# Designing a minibinder for a DUF1795 domain

A surface that mixes greasy side chains with charged ones poses a chemical problem: a binder must cover the first kind without stranding the second away from water. The DUF1795 domain-containing protein of Variovorax paradoxus offered such a site, with leucines and methionines among arginines.

Target sequence: MKLEHGVTINMPVDWIPSNSAGRQAMLGKMMSTSGDAERIARGESTTTTLLARHVGPQPFGTSVRIVSQPHNASEINITTVTEDDLRAYSKQAETLMSNTLRSLNMELLKLSPLRRVKLAGRPALFSEAVETTPRGNLYVRQYIVATSDHNFRVTFHMQDSERATWMPMVELMERSIKLAD

Starting binder, a helical protein of 93 residues: DDEEDEADEEEIEEALEEVQKKVKKALFSPGDNSDEIEKLLEKIEKIAKKIVIRYLNNPDESKEETIMKLRILVQLVEKLEVAEFNKEYLKSQ

Computed backbone of the complex, before any changes:
Amino acid sequence: MKLEHGVTINMPVDWIPSNSAGRQAMLGKMMSTSGDAERIARGESTTTTLLARHVGPQPFGTSVRIVSQPHNASEINITTVTEDDLRAYSKQAETLMSNTLRSLNMELLKLSPLRRVKLAGRPALFSEAVETTPRGNLYVRQYIVATSDHNFRVTFHMQDSERATWMPMVELMERSIKLAD
Amino acid sequence: DDEEDEADEEEIEEALEEVQKKVKKALFSPGDNSDEIEKLLEKIEKIAKKIVIRYLNNPDESKEETIMKLRILVQLVEKLEVAEFNKEYLKSQ
Repeated sequence: MKLEHGVTINMPVDWIPSNSAGRQAMLGKMMSTSGDAERIARGESTTTTLLARHVGPQPFGTSVRIVSQPHNASEINITTVTEDDLRAYSKQAETLMSNTLRSLNMELLKLSPLRRVKLAGRPALFSEAVETTPRGNLYVRQYIVATSDHNFRVTFHMQDSERATWMPMVELMERSIKLAD
Repeated sequence: DDEEDEADEEEIEEALEEVQKKVKKALFSPGDNSDEIEKLLEKIEKIAKKIVIRYLNNPDESKEETIMKLRILVQLVEKLEVAEFNKEYLKSQ
């Protein structure tokens, strides 16, 4: 499957892309009429390039999301970030994520620190988490990877109790990701 | 282009708290509430616009705090989008 900004991923036939795939990032769209607003909105604006899920009745079931964001000076540079800066960023992200989840009657049960890995043959940052919900725990895998023009956030969700079912497919999908630069 | 009166910081904080409560309710409500979810997505959009406009109009406003508020909204949107898609699928069954 070929996506905007030169991203490709192999999708299983029984995973359905959302009709909102390619939905413009809400924040970037609403600020596109002002140069200064556009700069700030672009800094936190994301474009959902792909949202797809396995067909089934599971509300937070099994899904992949790929979002893109143009580079800006305030982003973490994956290749130059120090280990101390990465630890500080991970702690800030944990706090924000935990507070937001609590506001939704969820909890951040576990969150790994961001660590360097490879995705699409490129340096990437990776973390994994377990989130509680009233309807079961979610296992989350997240990558941050970049091309010369864009950062990408790739996120997989699955029911934590169903890891053995979904991880083989998720690993195939992860290995299939390609970025053109 | 529809620029309203600039919201002050207290108005924005109240709106953030209110929308988080409504999103919590919408995510875990039984039955088909996709119309409610669409209304919440629109409300989040308006709050985000107010946050950015306030940042641009106020030189003392912290960039870091503005970004953190927008990140809260992004997380809410992402949870709502998954829930909306699942509820629409279940409705079509």

Every structure and effect on binding described here came from computation, not experiment. Each candidate was built from, and compared with, the best design so far, called the reference. Residues belong to the binder unless marked as the target's.

## K24I + R71D + I72N

K24, in helix 1, lay against target L104 and N105. In helix 3, R71 touched target L96, and I72 grazed target L96 and T100. Predicted binding after these edits was much weaker. No reliable bound arrangement emerged, so no single edit could be blamed.

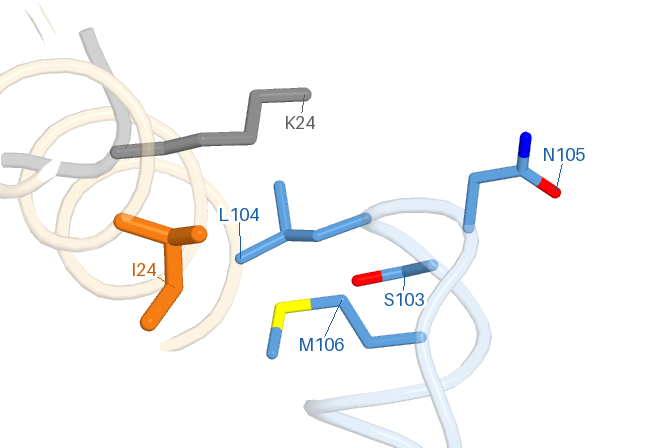
K24I near target S103 to M106, with the old side chain gray, the new one orange and target residues blue. Only one of the repeated predictions is pictured each time, with dashes for its possible hydrogen bonds; the text follows the consensus of the predictions, so the two can differ.

## R71Y

R71 rested on target L96. Versus the reference, the tyrosine variant was predicted to be the weaker binder. The ring kept that contact and added target M31, so the contacts did not explain the loss.

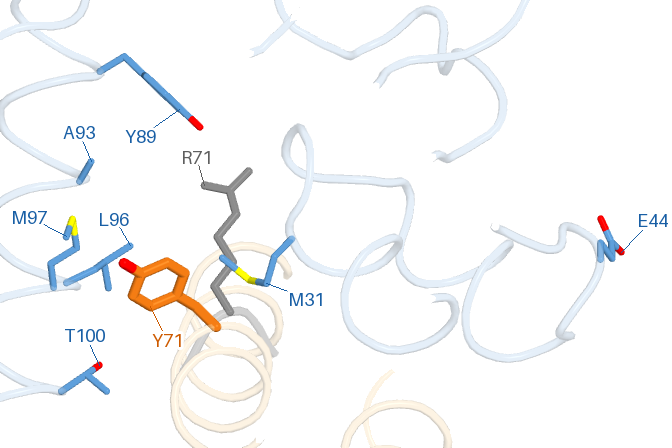
R71Y near target M31, E44 and L96.

## L70M

L70, in helix 3, had no lasting contact with the target. L70M was predicted to leave binding about unchanged. Methionine only brushed target M30, suggesting a peripheral position.

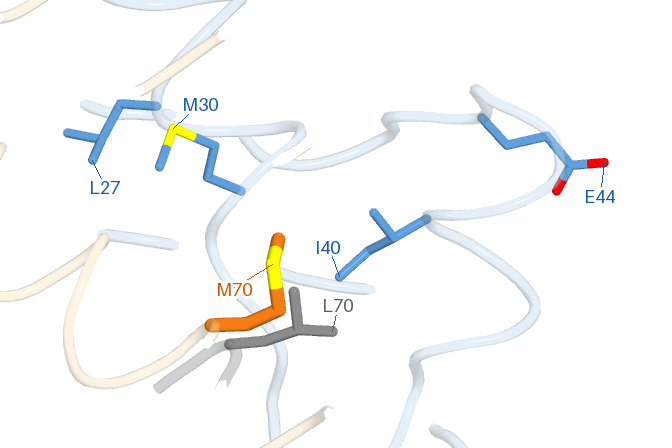
L70M near target L27, M30 and I40.

## N86E

N86, in helix 3, hydrogen-bonded to target R53 and the backbone of target P59. The variant's modelled grip was tighter than before. Glutamate gave up the backbone bond but formed a salt bridge with target R53, and E81 gained a hydrogen bond to target T48. A negative charge probably suited this arginine-bearing region. This candidate became the reference.

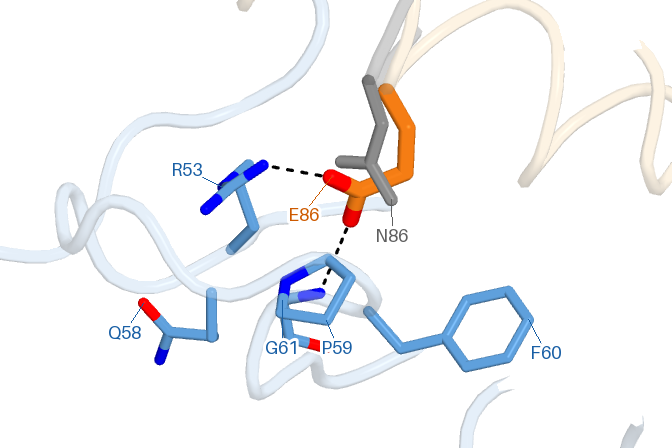
N86E near target R53, P59 and F60.

## Q20T

Q20, in helix 1, hydrogen-bonded to target S103. The computed consequence of Q20T was roughly preserved binding. The shorter threonine still touched the serine without that bond, which therefore seemed dispensable. The reference kept glutamine.

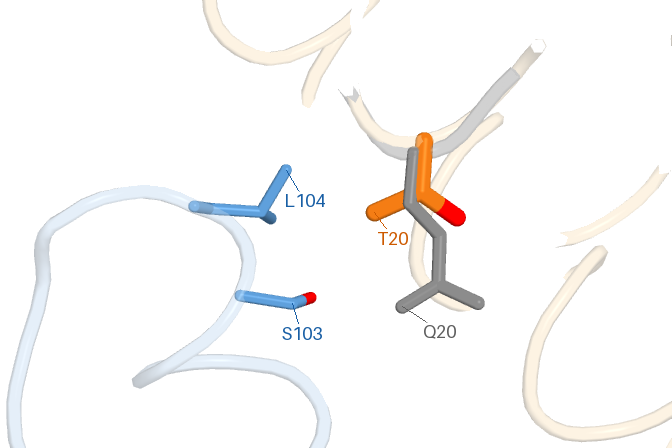
Q20T near target S103 and L104.

## K24R + E45K + Q75I

K24 lay on target L104 and N105, E45 in helix 2 on target M26, and Q75 in helix 3 on target T100. In the model, the combination seemed to help. R24 added a hydrogen bond to the backbone of target S103, K45 stayed on target M26, and I75 spread across target L96, M97 and T100. Both the new bond and the nonpolar packing were plausible contributors, though neither was isolated. All three edits entered the reference.

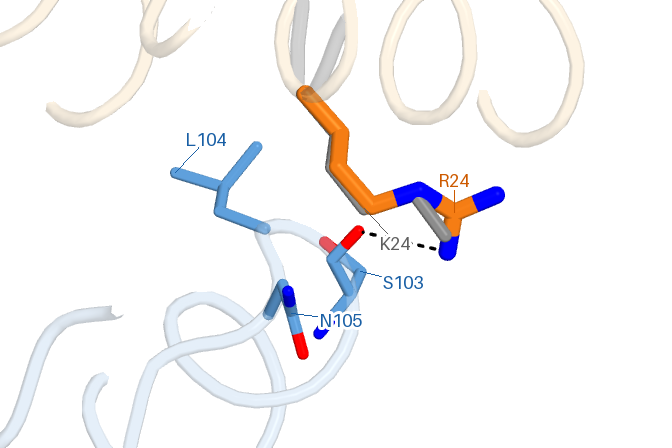
K24R near target S103, L104 and N105.

## L27P + F28Y + L73M

In helix 1, L27 touched target L104, while F28 nestled among target M106, T133, P134 and R135. L73, in helix 3, met target M26. Predicted binding after these edits was much weaker. The binder shifted: P27 only grazed target R135, Y28 traded target M106 for F60, and M73 moved to target M30. Proline, lacking a backbone NH, may have distorted helix 1, but it was not tested alone.

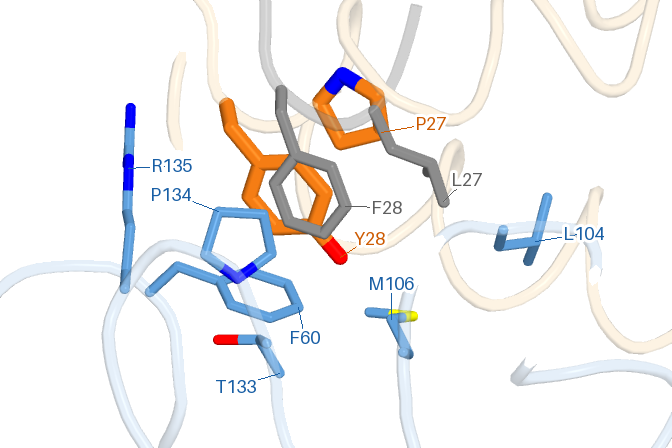
F28Y and L27P near target F60, L104, M106 and P134.

## F28Q + Y55K

F28 occupied the patch around target M106 and P134, and Y55 in helix 2 covered target D36, A37 and I40. Versus the reference, this variant was predicted to bind more weakly. The binder moved, Q28 made only glancing contacts, and K55 met target S34. Losing either broad aromatic surface could have been responsible.

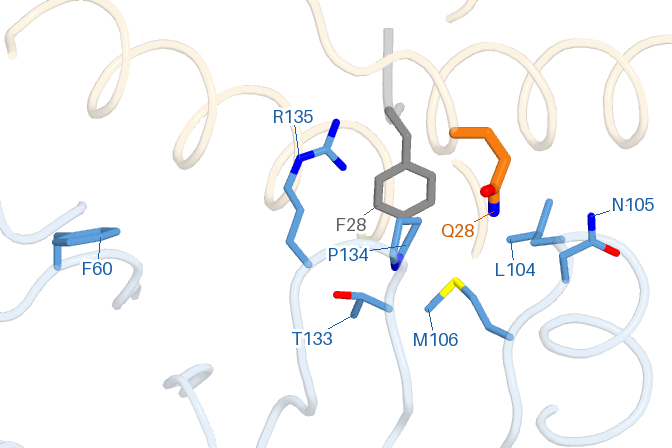
F28Q near target L104, N105, M106 and P134.

## F28K + M68Q

F28 sat in the same patch, and M68 in helix 3 skimmed target L96. The pair was predicted to weaken binding. The binder shifted, leaving K28 scarcely touching target R135, while Q68 remained marginal. The lost ring was the likelier cause, and a positive lysine would be a poor neighbor for arginine.

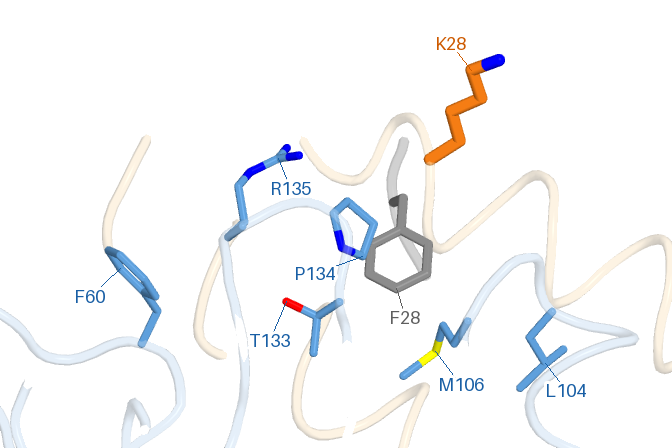
F28K near target M106, P134 and R135.

## L56R + Y89F

L56, in helix 2, touched target A37. Y89, in helix 3, lay on target I16 and V55 and hydrogen-bonded to the latter's backbone. The variant's modelled grip was looser than before. R56 found no lasting partner, and F89 only brushed target R53 and V55. The missing hydroxyl may have unmoored the ring, although the lost leucine contact could also have mattered.

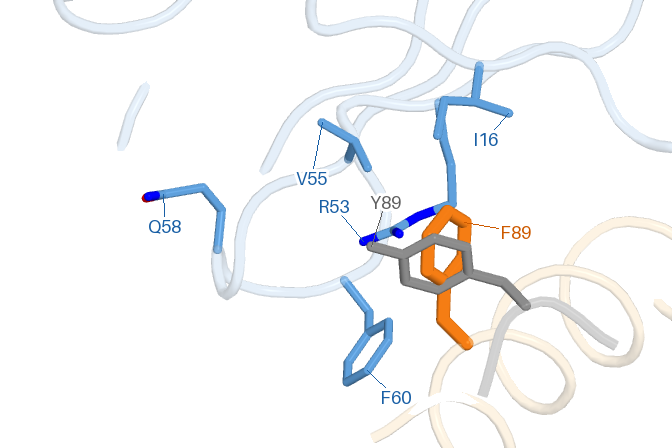
Y89F near target I16, R53 and V55.

## R24L + E88A

R24 bonded to the backbone of target S103, whereas E88 in helix 3 had no regular target contact. The computed consequence was greatly weakened binding. L24 still lay on target L104 and N105, but its side chain could not donate a hydrogen bond. Since A88 also stayed clear of the target, suspicion fell on R24L.

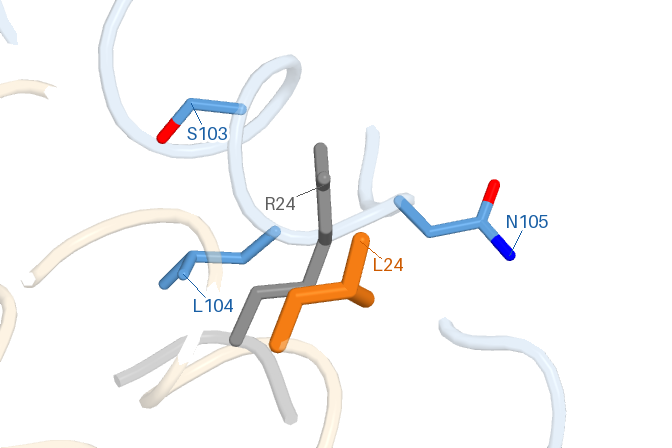
R24L near target S103, L104 and N105.

## R24L + E86P

R24 held its bond to target S103, and E86, in this reference, touched target F60 and paired with target R135. In the model, these edits seemed to hurt badly. The binder shifted, L24 again lacked the hydrogen bond, and P86 touched target R53 without a salt bridge. Proline may also have strained helix 3, but R24L prevented a separate verdict.

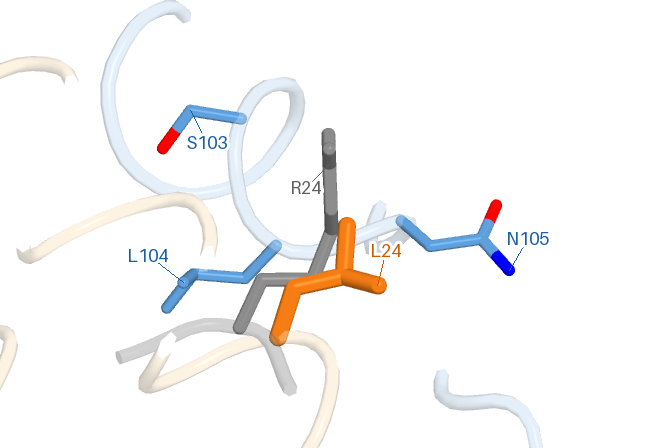
R24L beside target S103, L104 and N105.

## F28W + K63R + E88L

F28 filled its usual patch, K63 in helix 3 touched target I40, and E88 had no steady partner. Predicted binding after these edits was about the same. W28 kept the phenylalanine's contacts, added target F60 and hydrogen-bonded to the backbone of target L104. R63 only grazed target S34, and L88 stayed clear. The patch apparently accepted a larger ring, though gains and losses may have cancelled. The reference stood.

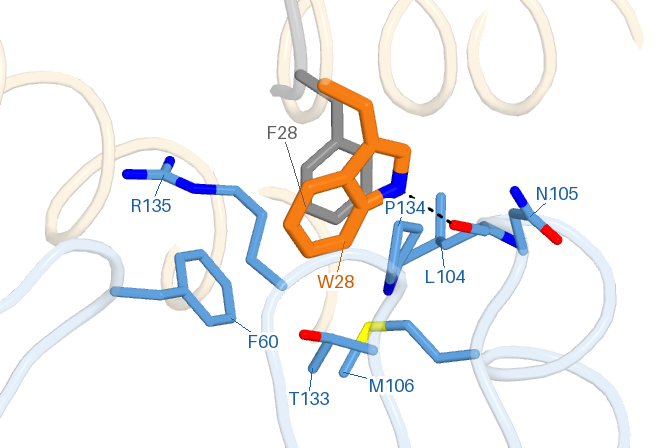
F28W near target F60, L104, M106 and P134.

## A48R + R71G

A48, in helix 2, touched target L27. R71 now lay on target L96 and formed a salt bridge with target E44. Versus the reference, this variant was predicted to be the stronger binder. R48 lay against target M26, G71 hardly reached target L96, and E78 gained a salt bridge with target R65. Removing bulk at 71 may have let helix 3 settle, but A48R could equally have supplied the gain. Both edits were carried forward.

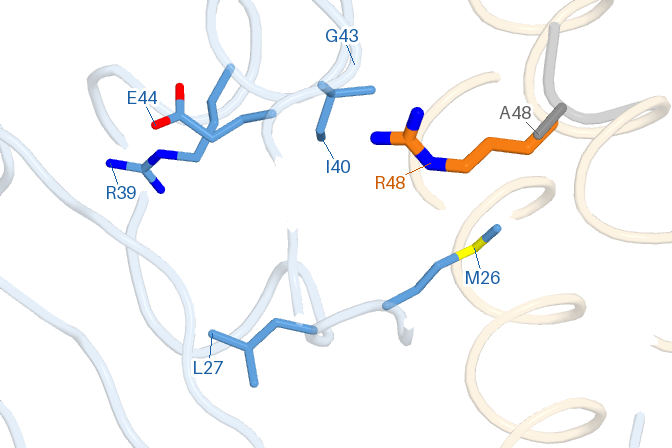
A48R near target M26, L27 and E44.

## F28Y + L73Y + E84I

F28 contacted target F60, M106 and T133 to R135. In helix 3, L73 now had no stable partner, and E84 paired with target R23. The edits were predicted to weaken binding. The binder shifted, and Y28 bonded to the backbone of target L104 but kept only P134 of its former target partners. Y73 skimmed target T46, and I84 lost the salt bridge. Either the displaced ring or the missing charge could have accounted for the decline.

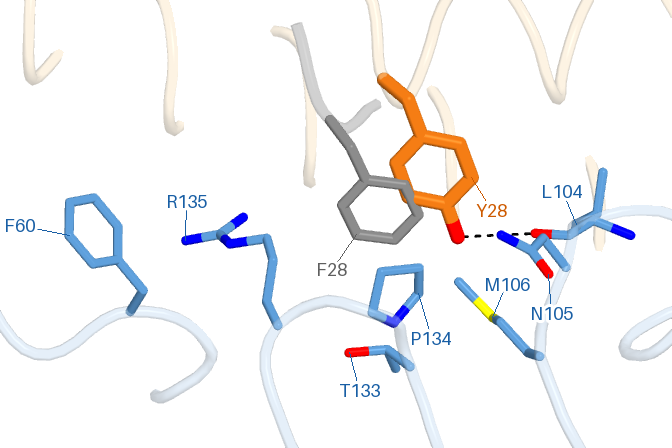
F28Y near target L104, N105 and P134.

## What the predictions favored

The best design carried K24R + E45K + A48R + R71G + Q75I + N86E. It had a confidently modelled interface and was predicted to bind far better than the start.

Its sequence: DDEEDEADEEEIEEALEEVQKKVRKALFSPGDNSDEIEKLLEKIKKIRKKIVIRYLNNPDESKEETIMKLGILVILVEKLEVAEFEKEYLKSQ

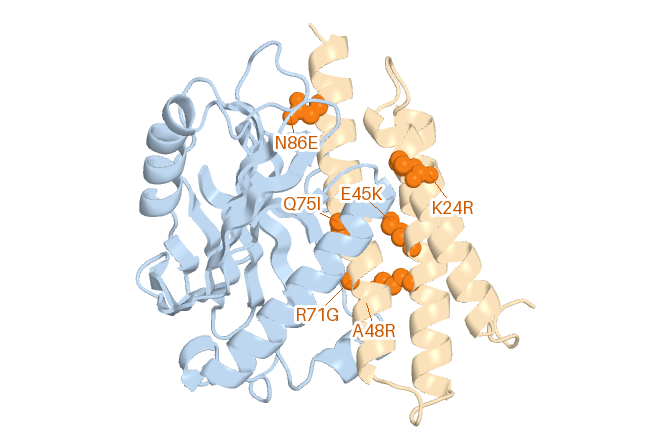
The final complex, with the target pale blue, the binder pale orange and side chains that differ from the start as orange spheres.

On helix 1, the predictions favored arginine at 24, reaching the backbone of target S103, and phenylalanine or tryptophan at 28, against target M106 and P134. On helix 3, they favored nonpolar I75 over target L96 and M97, and Y89 with its hydroxyl intact. Glutamate at 86 was the one gain traced to a single edit, although its partners varied and it finally bonded to the backbone of target G61.

Charge pairing ran along helix 3, where E78 and E81 met target R65, E84 met target R23, and K79 met target E131. F85 covered the strands around target I16 and L51. Positions 20 and 70 tolerated the edits tried, and 71 did not need a large side chain.

The predictions disfavored tyrosine at 71 and, with the caution that these came in combinations, aliphatic residues at 24, glutamine, lysine or tyrosine at 28, and prolines within the contacting helices.